Substitutions in a minibinder against a thioredoxin domain-containing protein

The target was a thioredoxin domain-containing protein.

Target sequence: MKVLKFGAVWCTGCIVMKPIWAEIEEEIPELKAEYFDYDENPEEIKKWDIGDEIPVFIFLDKEGKEFNRVVGQRSKEELVKFVKENLQK

Starting minibinder sequence: RRFHLKRELDDEFMQELMYYIYLSLTGEPPEEAAEYVSPEDFAALVELYEEQARAAGVDPVALARGGSKSPAAQKAVYRGLRDAIARELQ

Modelled complex:
């Protein structure tokens, strides 16, 4: 399982989520993560069909296929539960 | 009027500042903000953020929570706040 994180320096929701993801990744070190700046990565934005709302978190299975996405802020508890339930994908 | 920053004004400073403004508007002001500005300057920065948000046509608290769907408003507030701070440095 891998998470793609889309954010920007000016994005208030992204600012709030940054320390939350840091805690999650520390607690679940087997989770693979990659960050894309919205303004610097137009090809990835187009590829993943990222709209006007950020942050966006896209969850990929072991084959690199999207099986879920989250738009906007979520609590640490909600994300940890989701990640633990889906780690084997 | 004039802000006395304890760190350089860059994107990292702006992101930490806006996080502390978010905490101030949605909960308790964090003690860590004192690493960046005095309590008096921080209060003035919160007011300036609120002015920028209202000038952009968004509720300051909703914007801080990331509930605004307007990237243009978020960018305007980020840049407006940074520019206002830069003008007051001397």
């Amino acid at each position: 399982m891998k998470v793609l994180k889309f954010g920007a320096v000016w994005c208030t929701g992204c600012i709030v989520m940054k320390p939350i993801w840091a805690e999650i990744e520390e607690e679940i070190p087997e989770l693979k993560a990659e960050y894309f700046d919205y303004d610097e990565n137009p090809e990835e934005i187009k590829k993943w069909d990222i709209g006007d709302e950020i942050p966006v978190f896209i969850f990929l299975d072991k084959e690199g296929k999207e099986f879920n996405r989250v738009v906007g802020q979520r609590s640490k508890e909600e994300l940890v539960k989701f990640v633990k339930e889906n780690l084997q994908k | 009027r004039r802000f006395h920053l304890k760190r350089e004004l860059d994107d990292e400073f702006m992101q930490e500042l806006m996080y502390y403004i978010y905490l101030s508007l949605t909960g308790e002001p964090p003690e860590e903000a004192a690493e960046y500005v005095s309590p008096e300057d921080f209060a003035a920065l919160v007011e300036l953020y609120e002015e920028q948000a209202r000038a952009a046509g968004v509720d300051p608290v909703a914007l801080a929570r990331g509930g605004s769907k307007s990237p243009a408003a978020q960018k305007a507030v980020y840049r407006g706040l940074r520019d206002a701070i830069a003008r007051e440095l001397q």

All structures were predicted, and every verdict on binding was computed from their interfaces rather than measured.

1. With p.Leu25Tyr, in helix 1 of the binder, the modelled interface improved greatly over that of the starting design. Neither leucine nor tyrosine made a consistent contact with the target, so the contacts did not explain the gain. The variant became the template, meaning the best design so far, on which the next substitution was made and against which it was judged.

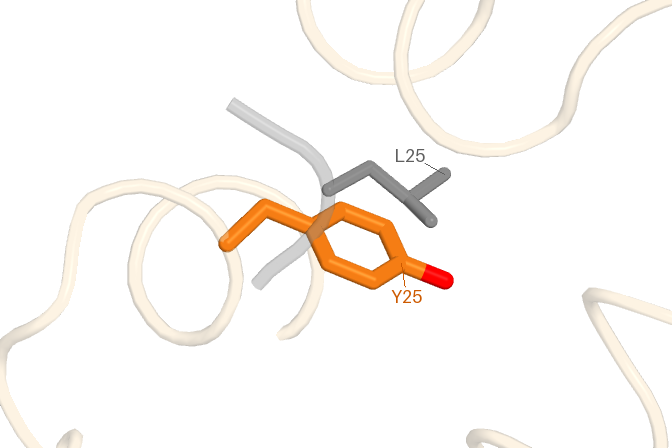
The site of p.Leu25Tyr, with the old side chain in gray and the new one in orange; target residues, blue in the close-ups, are too distant to appear here. These views use one predicted model apiece and draw its polar contacts as dashes; the text goes by what most predictions agree on, which may be fewer bonds.

2. The substitution p.Arg79Tyr, in helix 5, was predicted to improve binding. Arginine had made no lasting contact with the target, whereas tyrosine lay against Trp10 in a target loop. An aromatic ring offers a broad, fairly rigid surface to an indole, and this added packing probably accounted for the gain. Tyr79 was carried forward.

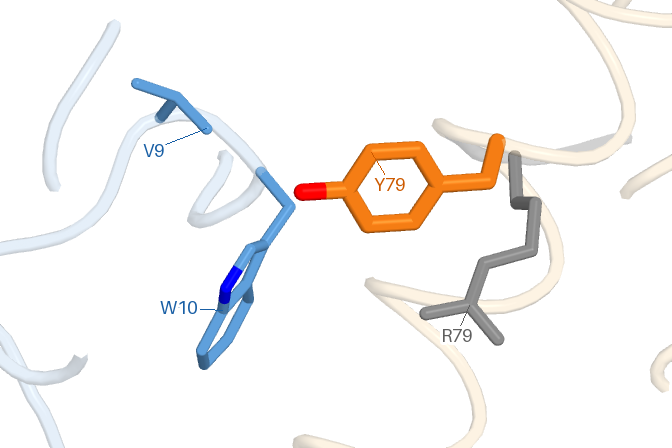
The site of p.Arg79Tyr, with target Val9 and Trp10.

3. After p.Gln74Glu, also in helix 5, the design ranked about level with the template. Like glutamine, glutamate rested against target Trp10 and formed a hydrogen bond to the backbone of target Thr12. The two side chains have nearly the same shape, and the site apparently tolerated the negative charge without profiting from it. The template kept Gln74.

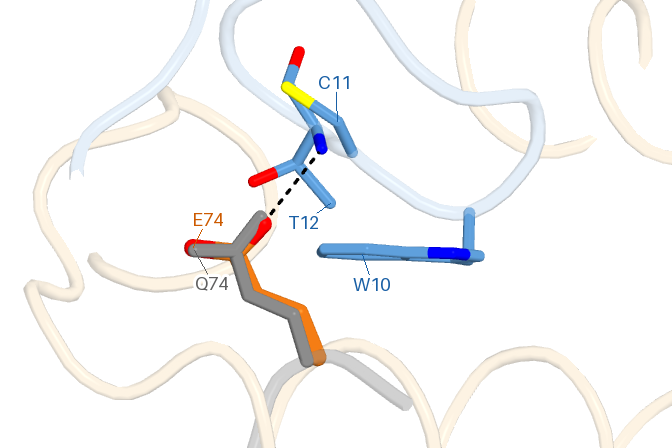
The site of p.Gln74Glu, with target Trp10, Cys11 and Thr12.

4. At the same position, p.Gln74Phe made the modelled interface deteriorate sharply. Phenylalanine still met target Trp10, but its ring could not supply the hydrogen bond to the Thr12 backbone, and binder Leu63 lost its packing against Thr12 as well. A new contact from binder Pro71 to target Asp52 and a salt bridge from binder Lys75 to target Asp39 did not compensate. Together with step 3, this suggested that position 74 needed a polar group able to engage the target backbone. The substitution was dropped.

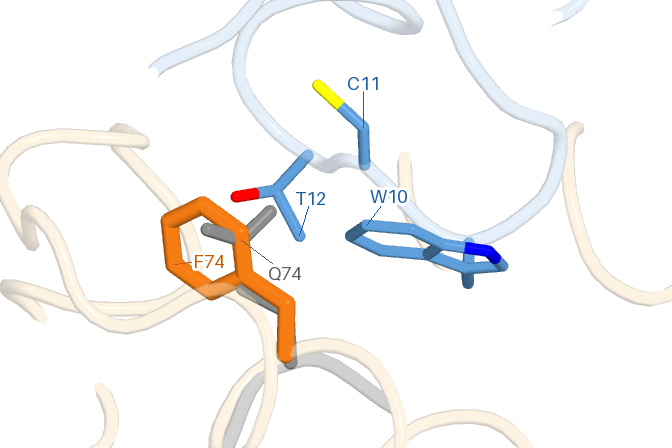
The site of p.Gln74Phe, with target Trp10, Cys11 and Thr12.

5. The design carrying p.Gln15Phe, in helix 1, ranked lower than the template. In the template, glutamine lay against target Val9 and Ile15 and was hydrogen-bonded to the Val9 backbone. Phenylalanine kept the Ile15 contact but left Val9 and met target Lys18 instead. A rigid aromatic ring may have fitted poorly into the space between the target's loop and helix. Gln15 stayed.

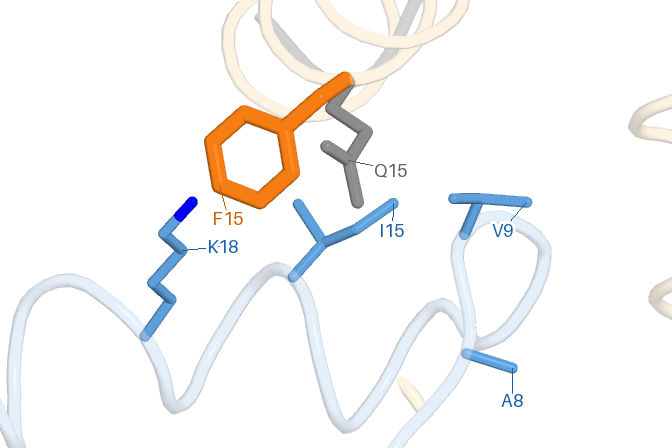
The site of p.Gln15Phe, with target Ala8, Val9, Ile15 and Lys18.

6. In the loop after helix 4, p.Gly66Asp left the design far less likely to bind, by the model. Glycine had only grazed target Thr12, Gly13 and Gln73. Aspartate settled against Gln73, and binder Gly67 gained a backbone hydrogen bond to Thr12, while the packing between binder Leu63 and Thr12 disappeared. Glycine permits close approaches and backbone angles that other residues find difficult, so a charged side chain plausibly disturbed the seating of this loop. Gly66 was retained.

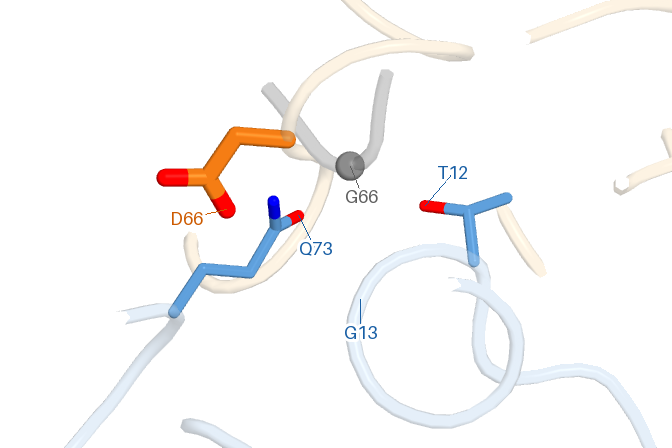
The site of p.Gly66Asp, with target Thr12, Gly13 and Gln73.

7. Back in helix 1, p.Gln15Trp was predicted to impair binding. Tryptophan preserved glutamine's hydrogen bond to the backbone of target Val9 and its contacts with Val9 and Ile15, and it also reached target Cys14 and Lys18. No lost contact explained the result. Since phenylalanine had also ranked lower, a reasonable inference was that aromatic bulk suited this site poorly, even when it touched more of the target. The template was unchanged.

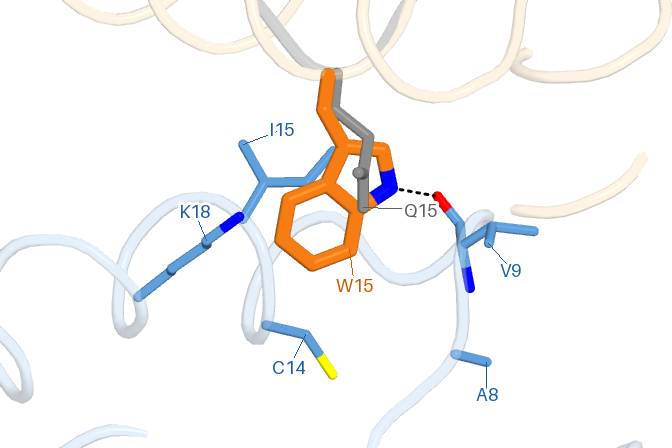
The site of p.Gln15Trp, with target Ala8, Val9, Cys14, Ile15 and Lys18.

8. With p.Pro71Met, near the start of helix 5, the design ranked higher. Proline had contacted only Trp10 of the target. Methionine kept that contact and extended to target Tyr38, Asp52, Glu53 and Ile54, all in loops. Its long, flexible, nonpolar side chain probably filled a space beside the tryptophan that the compact proline ring could not reach. Met71 joined Tyr25 and Tyr79 in the template.

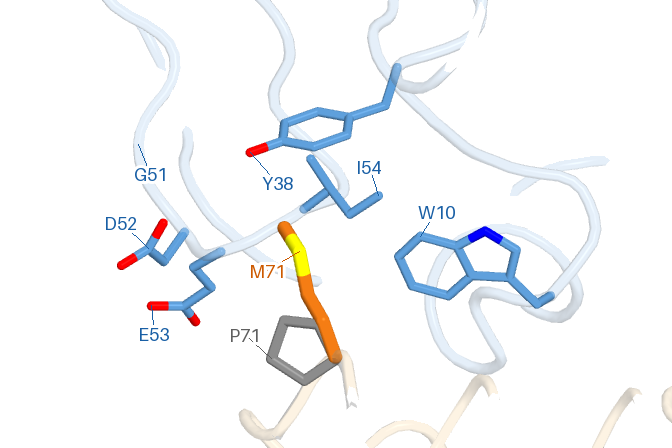
The site of p.Pro71Met, with target Trp10, Tyr38, Gly51, Asp52, Glu53 and Ile54.

9. The loop substitution p.Lys69Tyr left the modelled interface about as good as before. Lysine had lain alongside target Glu53, whereas tyrosine found no regular partner on the target. Although lysine and glutamate carry opposite charges, their contact seemed to contribute little, as is common for flexible charged side chains exposed to water. Tyrosine was not adopted.

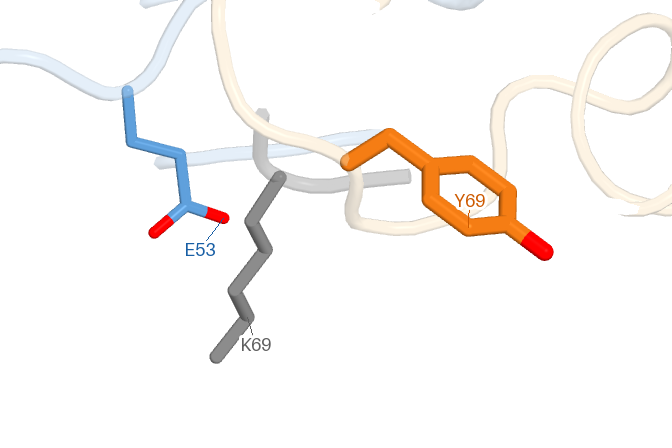
The site of p.Lys69Tyr, with target Glu53.

10. By the model, the design with p.Tyr78Phe, in helix 5, was about as likely to bind as the template. Both residues rested against target Val9 and Trp10. Because the substitution removed only the hydroxyl group, the ring appeared to do the useful work against these largely nonpolar side chains. Tyr78 remained in place.

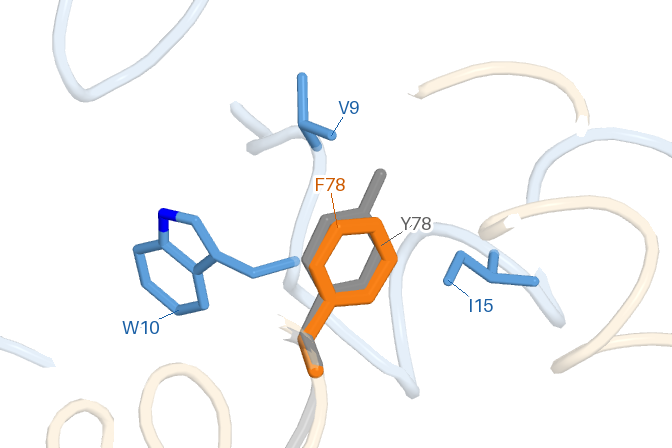
The site of p.Tyr78Phe, with target Val9, Trp10 and Ile15.

11. Following p.Tyr22Met, in helix 1, the modelled interface deteriorated. Tyrosine had leaned on target Val16, while methionine contacted Thr12 instead. Backbone hydrogen bonds from helix 4 also disappeared, between binder Leu63 and target Thr12 and between binder Arg65 and target Gln73. The tyrosine may therefore have helped to hold the binder at an angle that allowed those bonds to form. The variant was set aside.

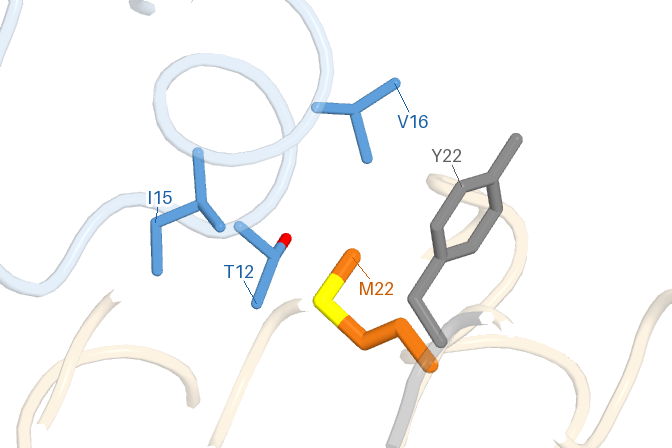
The site of p.Tyr22Met, with target Thr12, Ile15 and Val16.

12. In helix 5, p.Met71Trp made no appreciable difference to the ranking. Tryptophan touched the same target residues as methionine: Trp10, Tyr38, Asp52, Glu53 and Ile54. Elsewhere, binder Tyr19 lost contact with target Ile15, and binder Lys69 with target Glu53. The site seemed able to house either large hydrophobic side chain, with no net reward for the extra bulk. The template kept Met71.

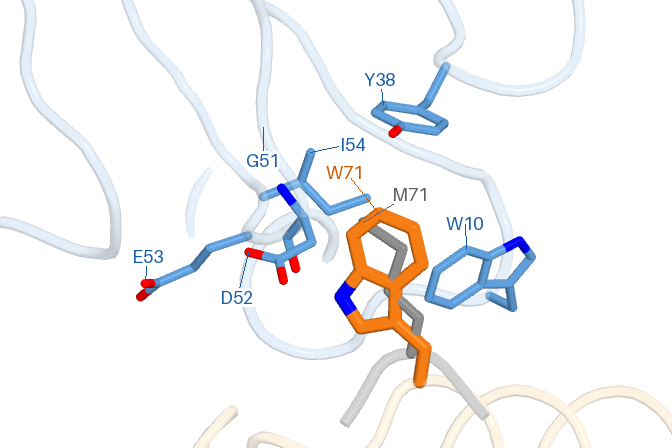
The site of p.Met71Trp, with target Trp10, Tyr38, Gly51, Asp52, Glu53 and Ile54.

13. The helix 1 substitution p.Gln15Met was predicted to leave binding essentially unchanged. Methionine maintained the contacts with target Val9 and Ile15 but gave up the hydrogen bond to the Val9 backbone. Tryptophan had kept that bond and still ranked lower, so the bond did not separate the tolerated residues from the others. A slender, flexible shape, shared by glutamine and methionine, was the likelier requirement. Gln15 was retained.

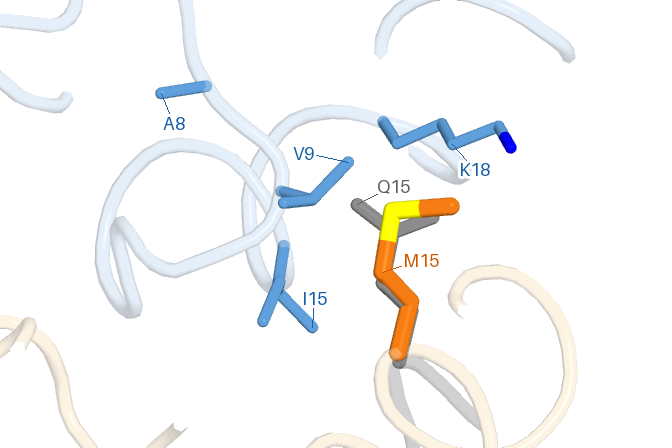
The site of p.Gln15Met, with target Ala8, Val9, Ile15 and Lys18.

14. With p.Tyr78Val, in helix 5, the design became less likely to bind, by the model. Valine still touched target Trp10 but no longer reached Val9, and binder Gln15 lost its hydrogen bond to the Val9 backbone. Step 13 had suggested that this bond was dispensable, and step 10 that a ring without the hydroxyl sufficed. The probable cause was thus the loss of a ring broad enough to span Val9 and Trp10. Tyr78 stayed.

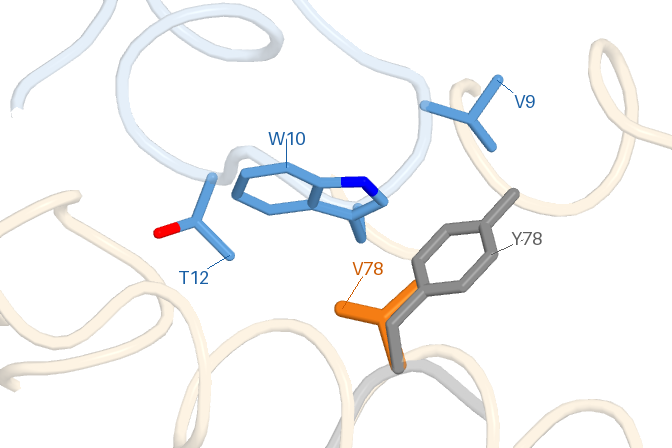
The site of p.Tyr78Val, with target Val9, Trp10 and Thr12.

15. The variant p.Tyr22Ile, in helix 1, ranked below the template. Isoleucine preserved the contact with target Val16 and added one with Thr12. However, binder Leu63 lost both its packing and its backbone hydrogen bond to Thr12, and binder Arg65 lost its backbone hydrogen bond to target Gln73. Methionine had cost the same bonds, so touching Val16 was apparently not enough, and the size or shape of tyrosine seemed to keep helix 4 seated. The substitution was not kept.

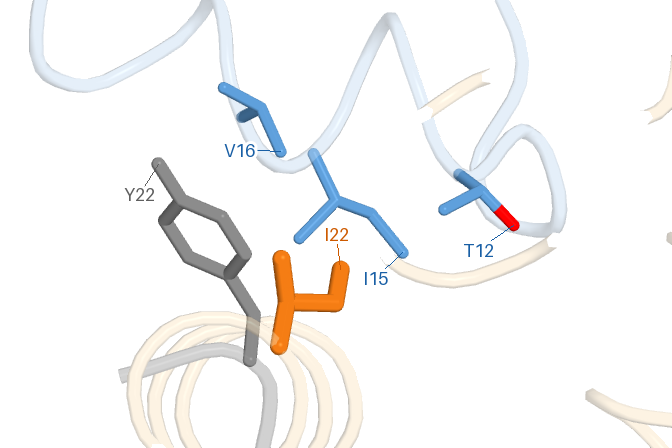
The site of p.Tyr22Ile, with target Thr12, Ile15 and Val16.

16. One turn earlier in helix 1, p.Tyr19Asp was predicted to impair binding severely. Tyrosine had covered Ile15, Val16 and Pro19 on the target helix, which aspartate merely brushed. Binder Gln15 gained a hydrogen bond to target Lys18, and binder Tyr22 gained contacts with target Thr12 and Ile15, but the backbone hydrogen bonds from binder Leu63 and Arg65 were lost again. A short carboxylate is costly to strip of water and was probably a poor cover for this nonpolar patch. The template kept Tyr19.

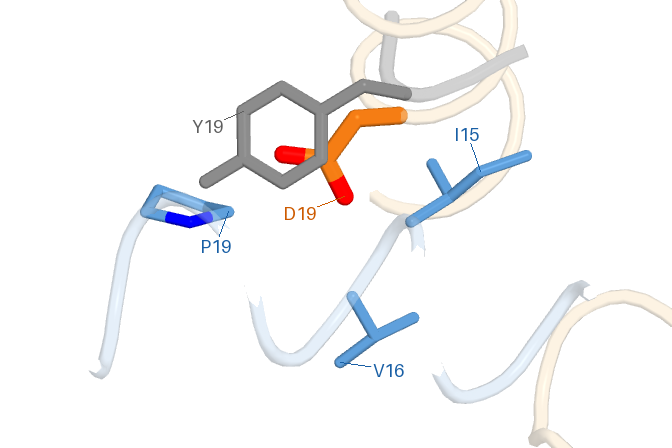
The site of p.Tyr19Asp, with target Ile15, Val16 and Pro19.

17. After p.Lys69Gln, in the loop before helix 5, the ranking hardly moved. Glutamine gave up lysine's contact with target Glu53 and formed no persistent replacement. This matched the result with tyrosine and strengthened the inference that position 69 contributed little. Lys69 was left in place.

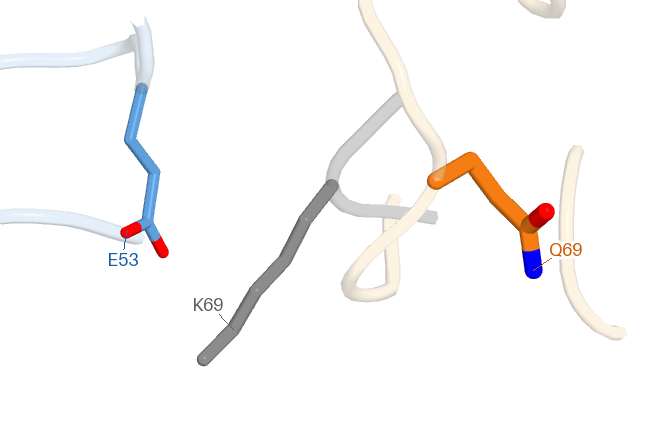
The site of p.Lys69Gln, with target Glu53.

The best design overall was p.Leu25Tyr/p.Pro71Met/p.Arg79Tyr. It ranked far higher than the starting design, and its interface was predicted with confidence.

Final minibinder sequence: RRFHLKRELDDEFMQELMYYIYLSYTGEPPEEAAEYVSPEDFAALVELYEEQARAAGVDPVALARGGSKSMAAQKAVYYGLRDAIARELQ

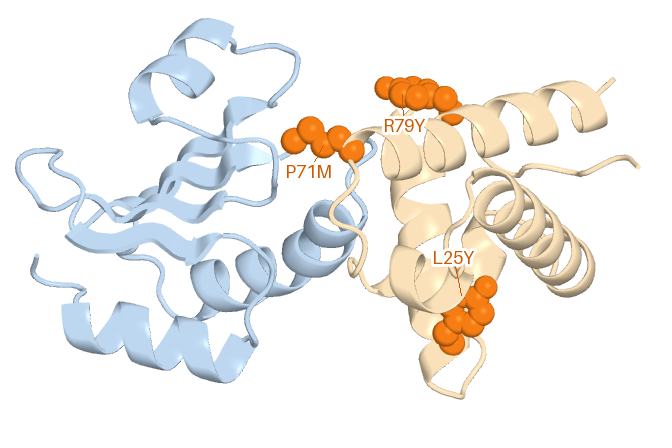
The whole final complex, with the target in pale blue, the binder in pale orange and the side chains that differ from the start as orange spheres.

The predictions favored a binder that covered two largely nonpolar regions of the target. Around target Val9 and Trp10, they favored aromatic rings at binder positions 78 (tyrosine or phenylalanine) and 79 (tyrosine), with methionine or tryptophan at 71 reaching toward target Tyr38 and the Asp52 to Ile54 loop. On the target helix bearing Ile15, Val16 and Pro19, they favored tyrosines at binder positions 19 and 22. Between the two regions, binder position 15 was best served by a slender side chain such as glutamine or methionine.

The higher-ranking models also kept a close fit around target Thr12, with glutamine or glutamate at binder position 74, glycine at 66, and backbone hydrogen bonds from binder Leu63 to target Thr12 and from binder Arg65 to target Gln73. Tyrosine was strongly preferred to leucine at binder position 25, for reasons the contacts did not reveal, while position 69 tolerated both replacements tried.

The binder residues most strongly disfavored were aspartate at 19 or 66 and phenylalanine at 74. The predictions also argued against aromatic bulk at 15, methionine or isoleucine at 22, and valine at 78. Extra contacts were no guarantee of a better modelled interface, particularly when they came at the expense of the existing fit around target Thr12.